The target is the bifunctional adenosylcobalamin biosynthesis protein from an unclassified Oleiphilus.

Target sequence: MKHLILGGVKSGKSRYAENSARTLSDKVAVVVTAEPLDEEMKARIARHIADRSAHWQTKEAPIDLAAALKQLDRDPSVEVVIVDCLTLWITNLLVKPKVSDRLAHYVAEFEKELKHFTKPLLLVSNETNMGIMPVDALSRRFCDETGRLHQRLAAAVDRVDLIVAGLPVSVKP

Starting minibinder: GELDRVRVRITYDLDDDDDSSPADAFFLFQLARLIARGNGVDLDPSSLSIDDDGNAVFRFEVPRFARAELEALPDVRFEEE

Predicted structure:
């Protein structure tokens, strides 16, 4: 079962994904796409996850998301995977020029792995294309890349929910 | 030069219930970097910090005309210093 979970900043989308994963198994891995800048931020990410489930695994994947998923699909200690989050992942790809030139490669490899991934997978992402249109070219590219990715993912996954004020709205049941 | 540049502070509350996420703070910072870079300014990653109250704080200088896009970031407090 593959599940896309969309929401705004402070919507409760990450908590919803975590609660959903908990109903499936105790053996959960969270792929974090955040790239912590210092040890305080790294500890805060770890503490956030530990406060919700002390025995869950964390795997950092700010750039190569497909490689992280391949490893976790083969790991017998992992039964459910959460990716938190895809929109942050896209920003990581865009802010680094050498990586930005290869954005299509990283996205295509992720979508290829998604197709073959065998374990329950929950994908968390921001819904950002309902606001004011940005004027600069790079911010527009972000909106275009995430919007197109979300459409392709919505067609590929089994369920899509939009989280509004902590409550799920079923977009694809 | 740096004519008509403003120093801005953007604050995002990390300790606002269990619904807040460190991922959202990093996401908003990355959006600010994209906006700044689109307007000719490369932000130093050290522009993101955690204050004594546990808030994520972004401090940097941008051309004044970039202000509106930065003010449009969701769920942040925007201040010109």
């Amino acid at each position: 079962m593959k599940h896309l979970i969309l929401g705004g900043v402070k919507s409760g989308k990450s908590r919803y994904a975590e609660n959903s994963a908990r109903t499936l198994s105790d053996k959960v891995a969270v792929v974090v796409t955040a790239e912590p800048l210092d040890e305080e931020m790294k500890a805060r990410i770890a503490r956030h996850i530990a406060d919700r489930s002390a025995h869950w695994q964390t795997k950092e994947a700010p750039i190569d998301l497909a490689a992280a998923l391949k490893q976790l699909d083969r790991d017998p200690s992992v039964e459910v995977v959460i990716v938190d989050c895809l929109t942050l992942w896209i920003t990581n790809l865009l802010v680094k020029p050498k990586v930005s030139d290869r954005l299509a490669h990283y996205v295509a490899e992720f979508e290829k792995e998604l197709k073959h991934f065998t374990k329950p997978l929950l994908l968390v992402s921001n819904e950002t294309n309902m606001g004011i249109m940005p004027v600069d070219a790079l911010s527009r590219r972000f909106c275009d890349e995430t919007g197109r990715l979300h459409q392709r993912l919505a067609a590929a996954v089994d369920r899509v929910d939009l989280i509004v004020a902590g409550l799920p709205v079923s977009v694809k049941p | 030069g740096e004519l008509d540049r403003v120093r801005v502070r953007i604050t995002y509350d990390l300790d606002d219930d269990d619904d807040s996420s460190p991922a959202d703070a990093f996401f908003l910072f990355q959006l600010a970097r994209l906006i700044a870079r689109g307007n000719g300014v490369d932000l130093d990653p050290s522009s993101l910090s955690i204050d004594d109250d546990g808030n994520a704080v972004f401090r940097f200088e941008v051309p004044r005309f970039a202000r509106a896009e930065l003010e449009a970031l969701p769920d942040v407090r925007f201040e010109e210093e």

All structures and effects on binding are computed estimates, untested by experiment.

## Round 1

How does the starting binder fare with Phe26Ala + Glu69Leu?

Prediction: It comes out behind. On the first helix, Phe26 packs against target Ala34, Pro36, Met41, Ile45 and Leu88, a hydrophobic pocket that alanine hardly reaches. That loss probably outweighs removing the second helix's Glu69 charge near target Asp136. The starting design remains the reference.

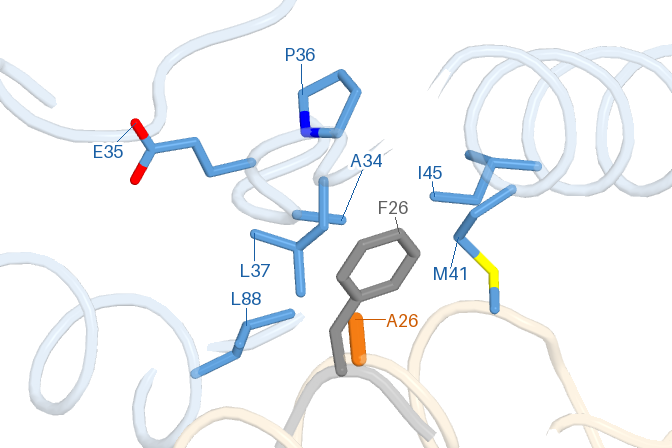
Phe26Ala near target Ala34, Met41 and Leu88, with the old side chain gray, the new orange and target residues blue. In every panel, a dashed line is a polar contact in that particular model; the text follows the consensus of the predictions, so the two can differ.

## Round 2

What does Tyr12Phe + Leu28Phe do?

Prediction: The pair is inferior by the score and is dropped. Without its hydroxyl, residue 12 on the first strand loses steady contact with target Val9 and Lys10. Phe28 merely touches the same Val9 as leucine.

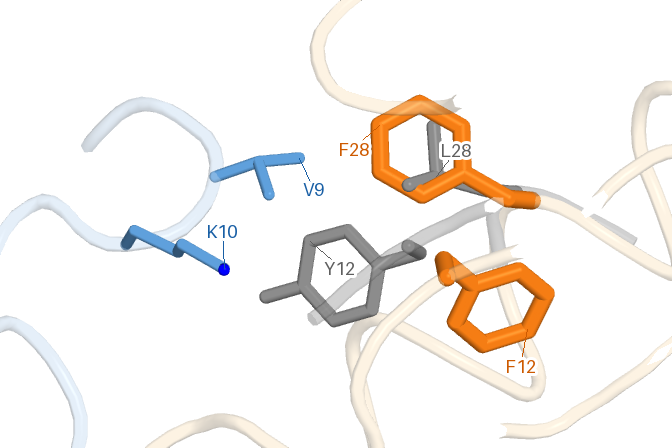
Leu28Phe and Tyr12Phe with target Val9 and Lys10.

## Round 3

What follows from Ser21Asp + Ala23Ile + Phe27Leu + Glu69Gln?

Prediction: These mutations stabilize the modeled complex and form the new reference. Asp21 hydrogen-bonds to target Ser14 and His48, despite a like charge nearby at Asp84. Ile23 packs against target Asp84 and Cys85, while Leu27 has fewer partners than phenylalanine. Neutral Gln69 replaces likely repulsion from target Asp136 with a hydrogen bond. No single mutation can be credited.

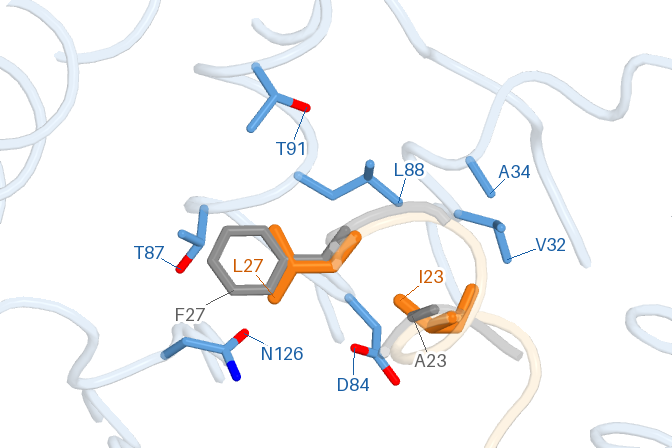
Phe27Leu and Ala23Ile near target Asp84, Thr87 and Asn126.

## Round 4

How does Pro22Leu + Gln30Asn + Leu48Phe compare?

Prediction: It comes out ahead and becomes the reference. The shorter Asn30 keeps glutamine's hydrogen bond to target Asn92 and adds one to Thr91. Leu22 trades target His48 for Arg44 while keeping Ile45. On the second strand, Phe48 covers target Leu37 as well as Met41, plausibly improving hydrophobic burial.

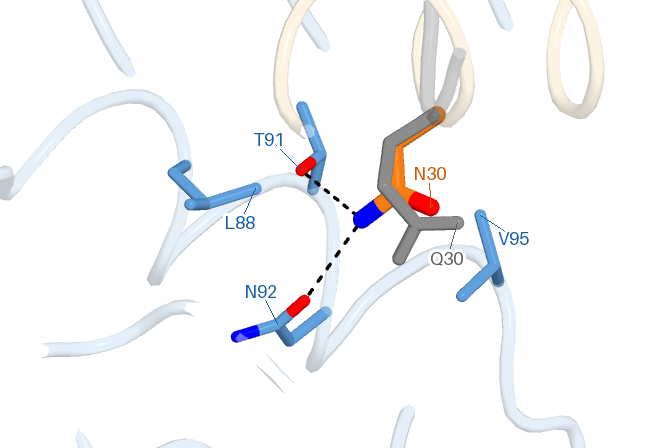
Gln30Asn with target Leu88, Thr91, Asn92 and Val95.

## Round 5

What is the effect of Tyr12Ala + Asp24Asn + Phe26Leu + Leu34Ala?

Prediction: The set strongly destabilizes the modeled complex and is discarded. Neutral Asn24 loses the salt bridge to target Lys13 and the hydrogen bond to the Lys10 backbone. Ala12 loses contact, Leu26 misses target Pro36 and Ile45, and Ala34 largely vacates the patch around target Leu94, Val95 and Phe142. Any of these could contribute.

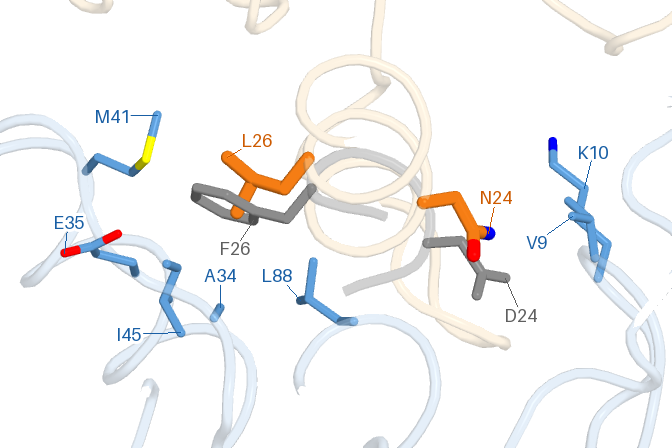
Phe26Leu and Asp24Asn near target Lys10, Met41 and Ile45.

## Round 6

Where does Asp19Phe + Ser20Gly land?

Prediction: It is superior by the score and becomes the reference. Asp19, early in the first helix, only grazes the target, whereas phenylalanine packs against target Val32, His48, Ile49 and Asp84. Burying that ring is the likely benefit, although Gly20, which scarcely touches the target, could alter the backbone.

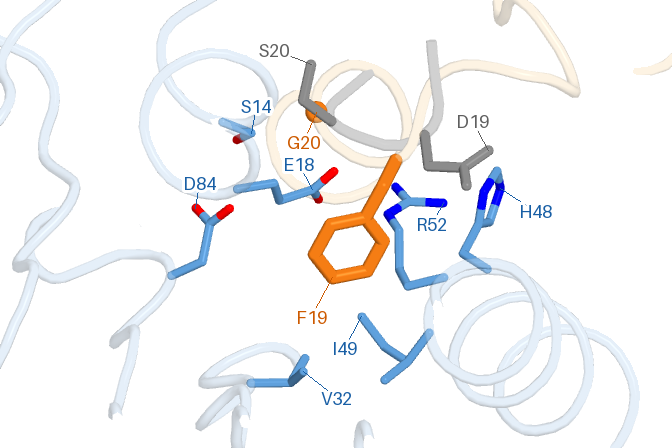
Asp19Phe and Ser20Gly near target Ser14, Val32, His48 and Ile49.

## Round 7

What happens with Phe19Asp + Ile23Ala + Pro45Ser + Pro74Gly?

Prediction: The variant falls far behind, and the reference stays. Asp19 gives up the ring's packing and sits near negatively charged target Glu18. Ala23 only brushes target Asp84 and Cys85. In the loops, Gly74 loses target Val9 and Met130, while position 45 has little contact to lose.

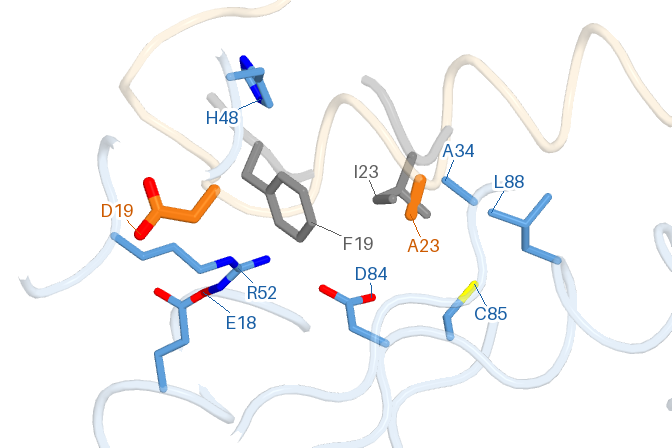
Phe19Asp and Ile23Ala near target Glu18, Asp84 and Cys85.

## Round 8

How does the binder respond to Leu34Phe + Phe48Tyr + Leu73Ala?

Prediction: The complex is greatly destabilized, so none is kept. Phe34 and Tyr48 retain their predecessors' partners, and Leu73 is marginal to the interface, so direct contacts explain little. Binder Leu31 and Ile35 both lose target Ile132, perhaps because the first helix shifts.

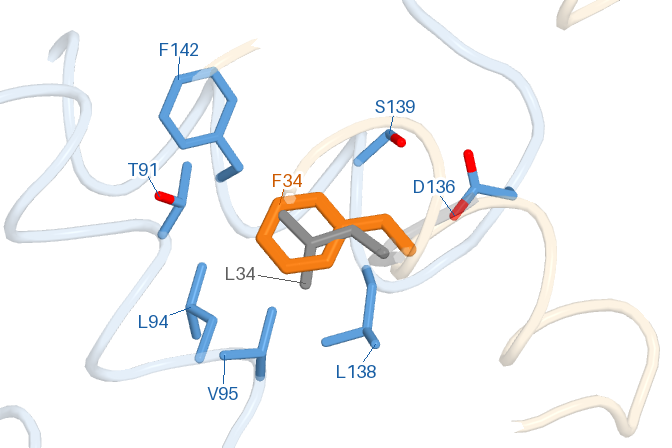
Leu34Phe among target Leu94, Val95, Leu138 and Phe142.

## Round 9

What comes of Asp16Leu + Phe26Val + Ala72Val + Asp75Phe?

Prediction: The set is inferior by the score and is dropped. Loop residue Leu16 cannot keep aspartate's salt bridge to target Arg44, and Val26 reaches target Leu37 but loses Pro36 and Ile45. Val72 exchanges target Gly131 for Ile132, and Phe75 still touches only target Val9, apparently too little compensation.

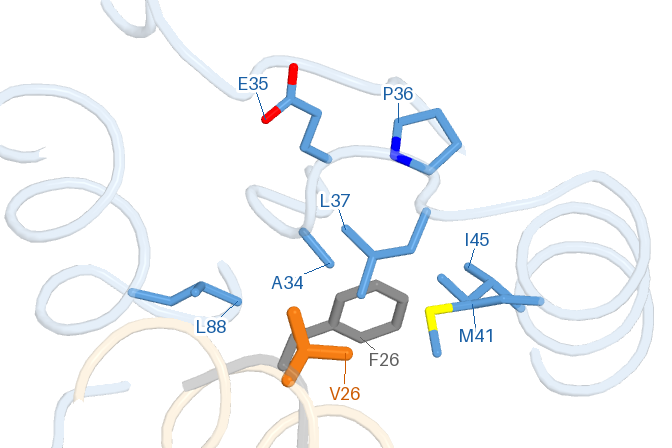
Phe26Val near target Pro36, Leu37, Met41 and Ile45.

## Round 10

How does Tyr12Ser + Asp13Ser + Ile23Ala + Leu27Phe perform?

Prediction: It comes out far behind, leaving the reference unchanged. Phe27 reaches more of the target, including Val9, Thr91 and Phe142, and Ser13 adds a hydrogen bond to target Lys10. However, Ser12 and Ala23 surrender most of their packing. Extra contacts in one place do not guarantee a better design.

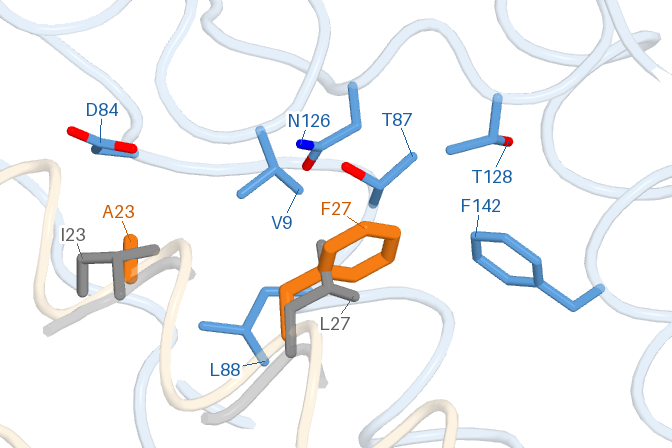
Leu27Phe and Ile23Ala near target Asp84, Thr87 and Phe142.

## Round 11

What does Phe19Tyr + Asp24Glu + Phe26Trp bring?

Prediction: These larger side chains destabilize the modeled complex and are not retained. Tyr19 swaps target Val32 for Val30, and Trp26 gains target Glu35 but loses Ile45. Glu24 keeps the salt bridge to target Lys13, yet hydrogen-bonds to Asn126 instead of the Lys10 backbone. Similar chemistry may fit less well at a different size.

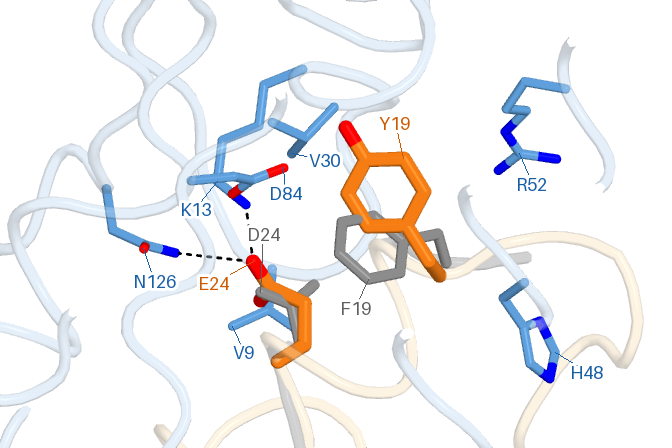
Phe19Tyr and Asp24Glu near target Lys13, Val30 and Asn126.

## Round 12

How does Leu27Ile + Asn30Tyr + Leu31Phe + Arg37Glu measure up?

Prediction: It is far inferior by the score, and the reference holds. Tyr30 forfeits the hydrogen bonds to target Thr91 and Asn92. Glu37 loses arginine's bonds to the target backbone at Leu94 and Val95, presumably because a carboxylate cannot donate to carbonyls. Ile27 loses target Thr87 and Met130, which Phe31 picks up while losing Ile132.

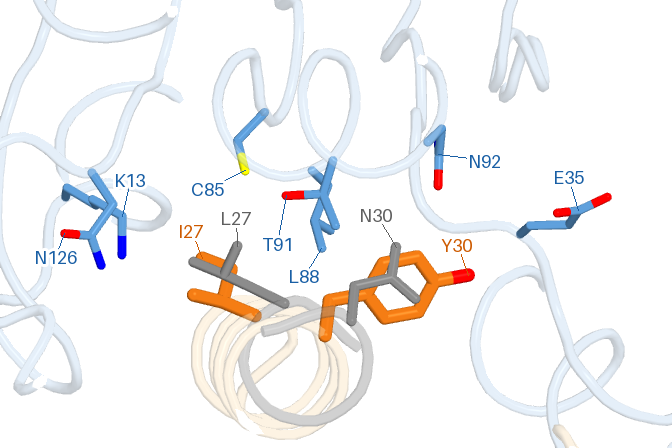
Leu27Ile and Asn30Tyr near target Leu88, Thr91 and Asn92.

## Round 13

What results from Phe19Asp + Gln69Asp?

Prediction: The pair comes out behind and is set aside. Asp19 again exchanges hydrophobic packing for a place near target Glu18. Asp69 loses glutamine's hydrogen bonds to target Asp136 and the Met133 backbone. Both carboxylates now neighbor like charges, a plausible penalty.

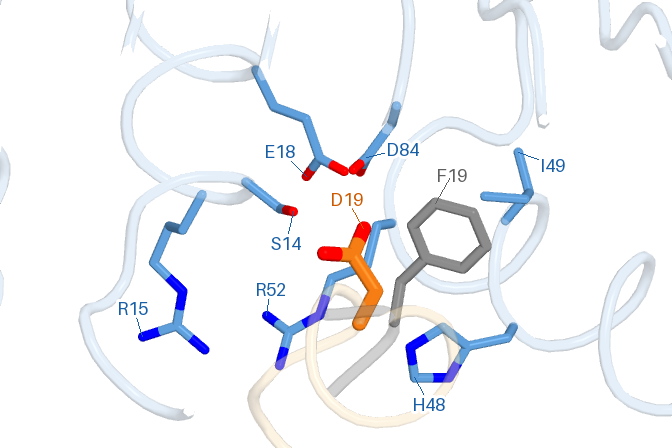
Phe19Asp near target Glu18, His48 and Arg52.

## Round 14

What about Ile23Ala + Gln69Asp?

Prediction: This pair markedly destabilizes the modeled complex and is not kept. Asp69 makes no lasting contact, and Ala23 only grazes target Asp84, Cys85 and Leu88. The steeper drop than in round 13, which shares Gln69Asp, suggests that Ile23 matters even more than Phe19 in this background.

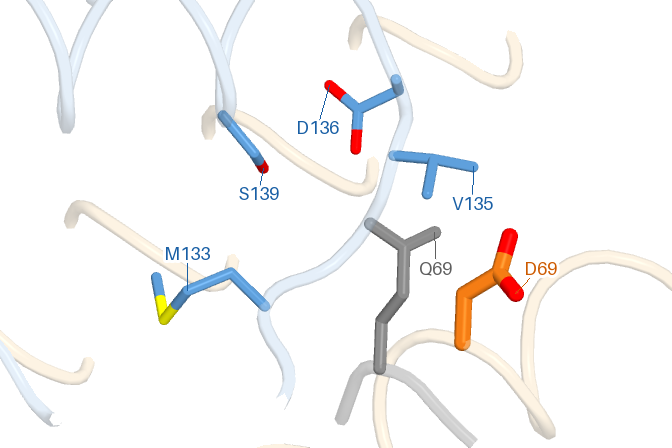
Gln69Asp with target Met133, Val135 and Asp136.

## Round 15

What is the outcome of Tyr12Asn + Asp16Ile + Leu27Val + Arg37Gly?

Prediction: The variant comes out far behind and is discarded. Asn12 and Gly37 lose steady contact, Ile16 gives up the salt bridge to target Arg44, and the shorter Val27 misses target Asn126 and Met130. New contacts from binder residues 14, 15 and 17 with target Val9 and Lys10 apparently cannot compensate.

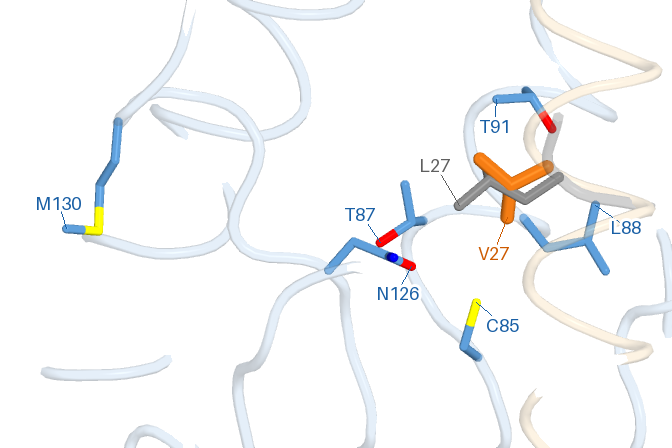
Leu27Val near target Thr87, Leu88, Asn126 and Met130.

## What the predictions favor

The best design is the reference from round 6. It combines the mutations of rounds 3, 4 and 6 and is far superior to the start by the score, with a confidently modeled interface.

Final minibinder: GELDRVRVRITYDLDDDDFGDLIDAFLLFNLARLIARGNGVDLDPSSFSIDDDGNAVFRFEVPRFARAQLEALPDVRFEEE

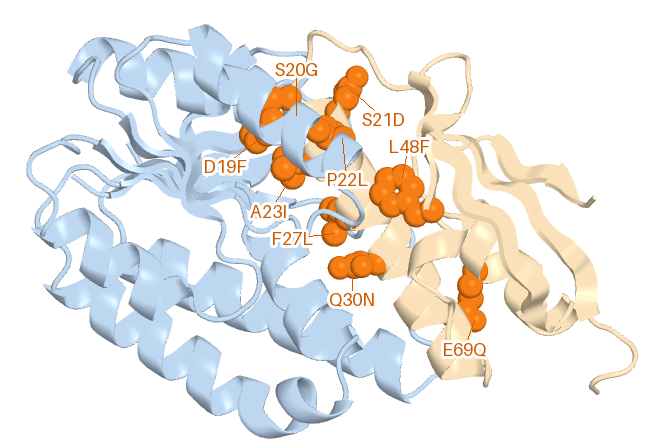
The final complex, with the target pale blue, the binder pale orange and side chains that differ from the start as orange spheres.

Because mutations come in groups, preferences at single positions are inferences. The binder's first helix carries most of the interface, and the predictions favor well-fitted hydrophobic side chains there: Phe19 against target Val32 and Ile49, Ile23 against Cys85, Phe26 against Met41 and Ile45, Leu27 against Thr87 and Leu88, and Leu34 against Val95 and Phe142. On the strands, binder Tyr12 and Phe48 add aromatic packing.

Polar positions favor matched partners: binder Asp16 and Asp24 opposite target Arg44 and Lys13, Asn30 bonding to target Thr91 and Asn92, Arg37 donating to the target backbone, and neutral Gln69 beside target Asp136.

The predictions argue against negative charge at binder positions 19, 37 and 69, and against shrinking 12, 23, 26 or 34. Extra bulk is no dependable remedy, since variants with larger rings at 19 and 26, or a ring at 34, also come out behind.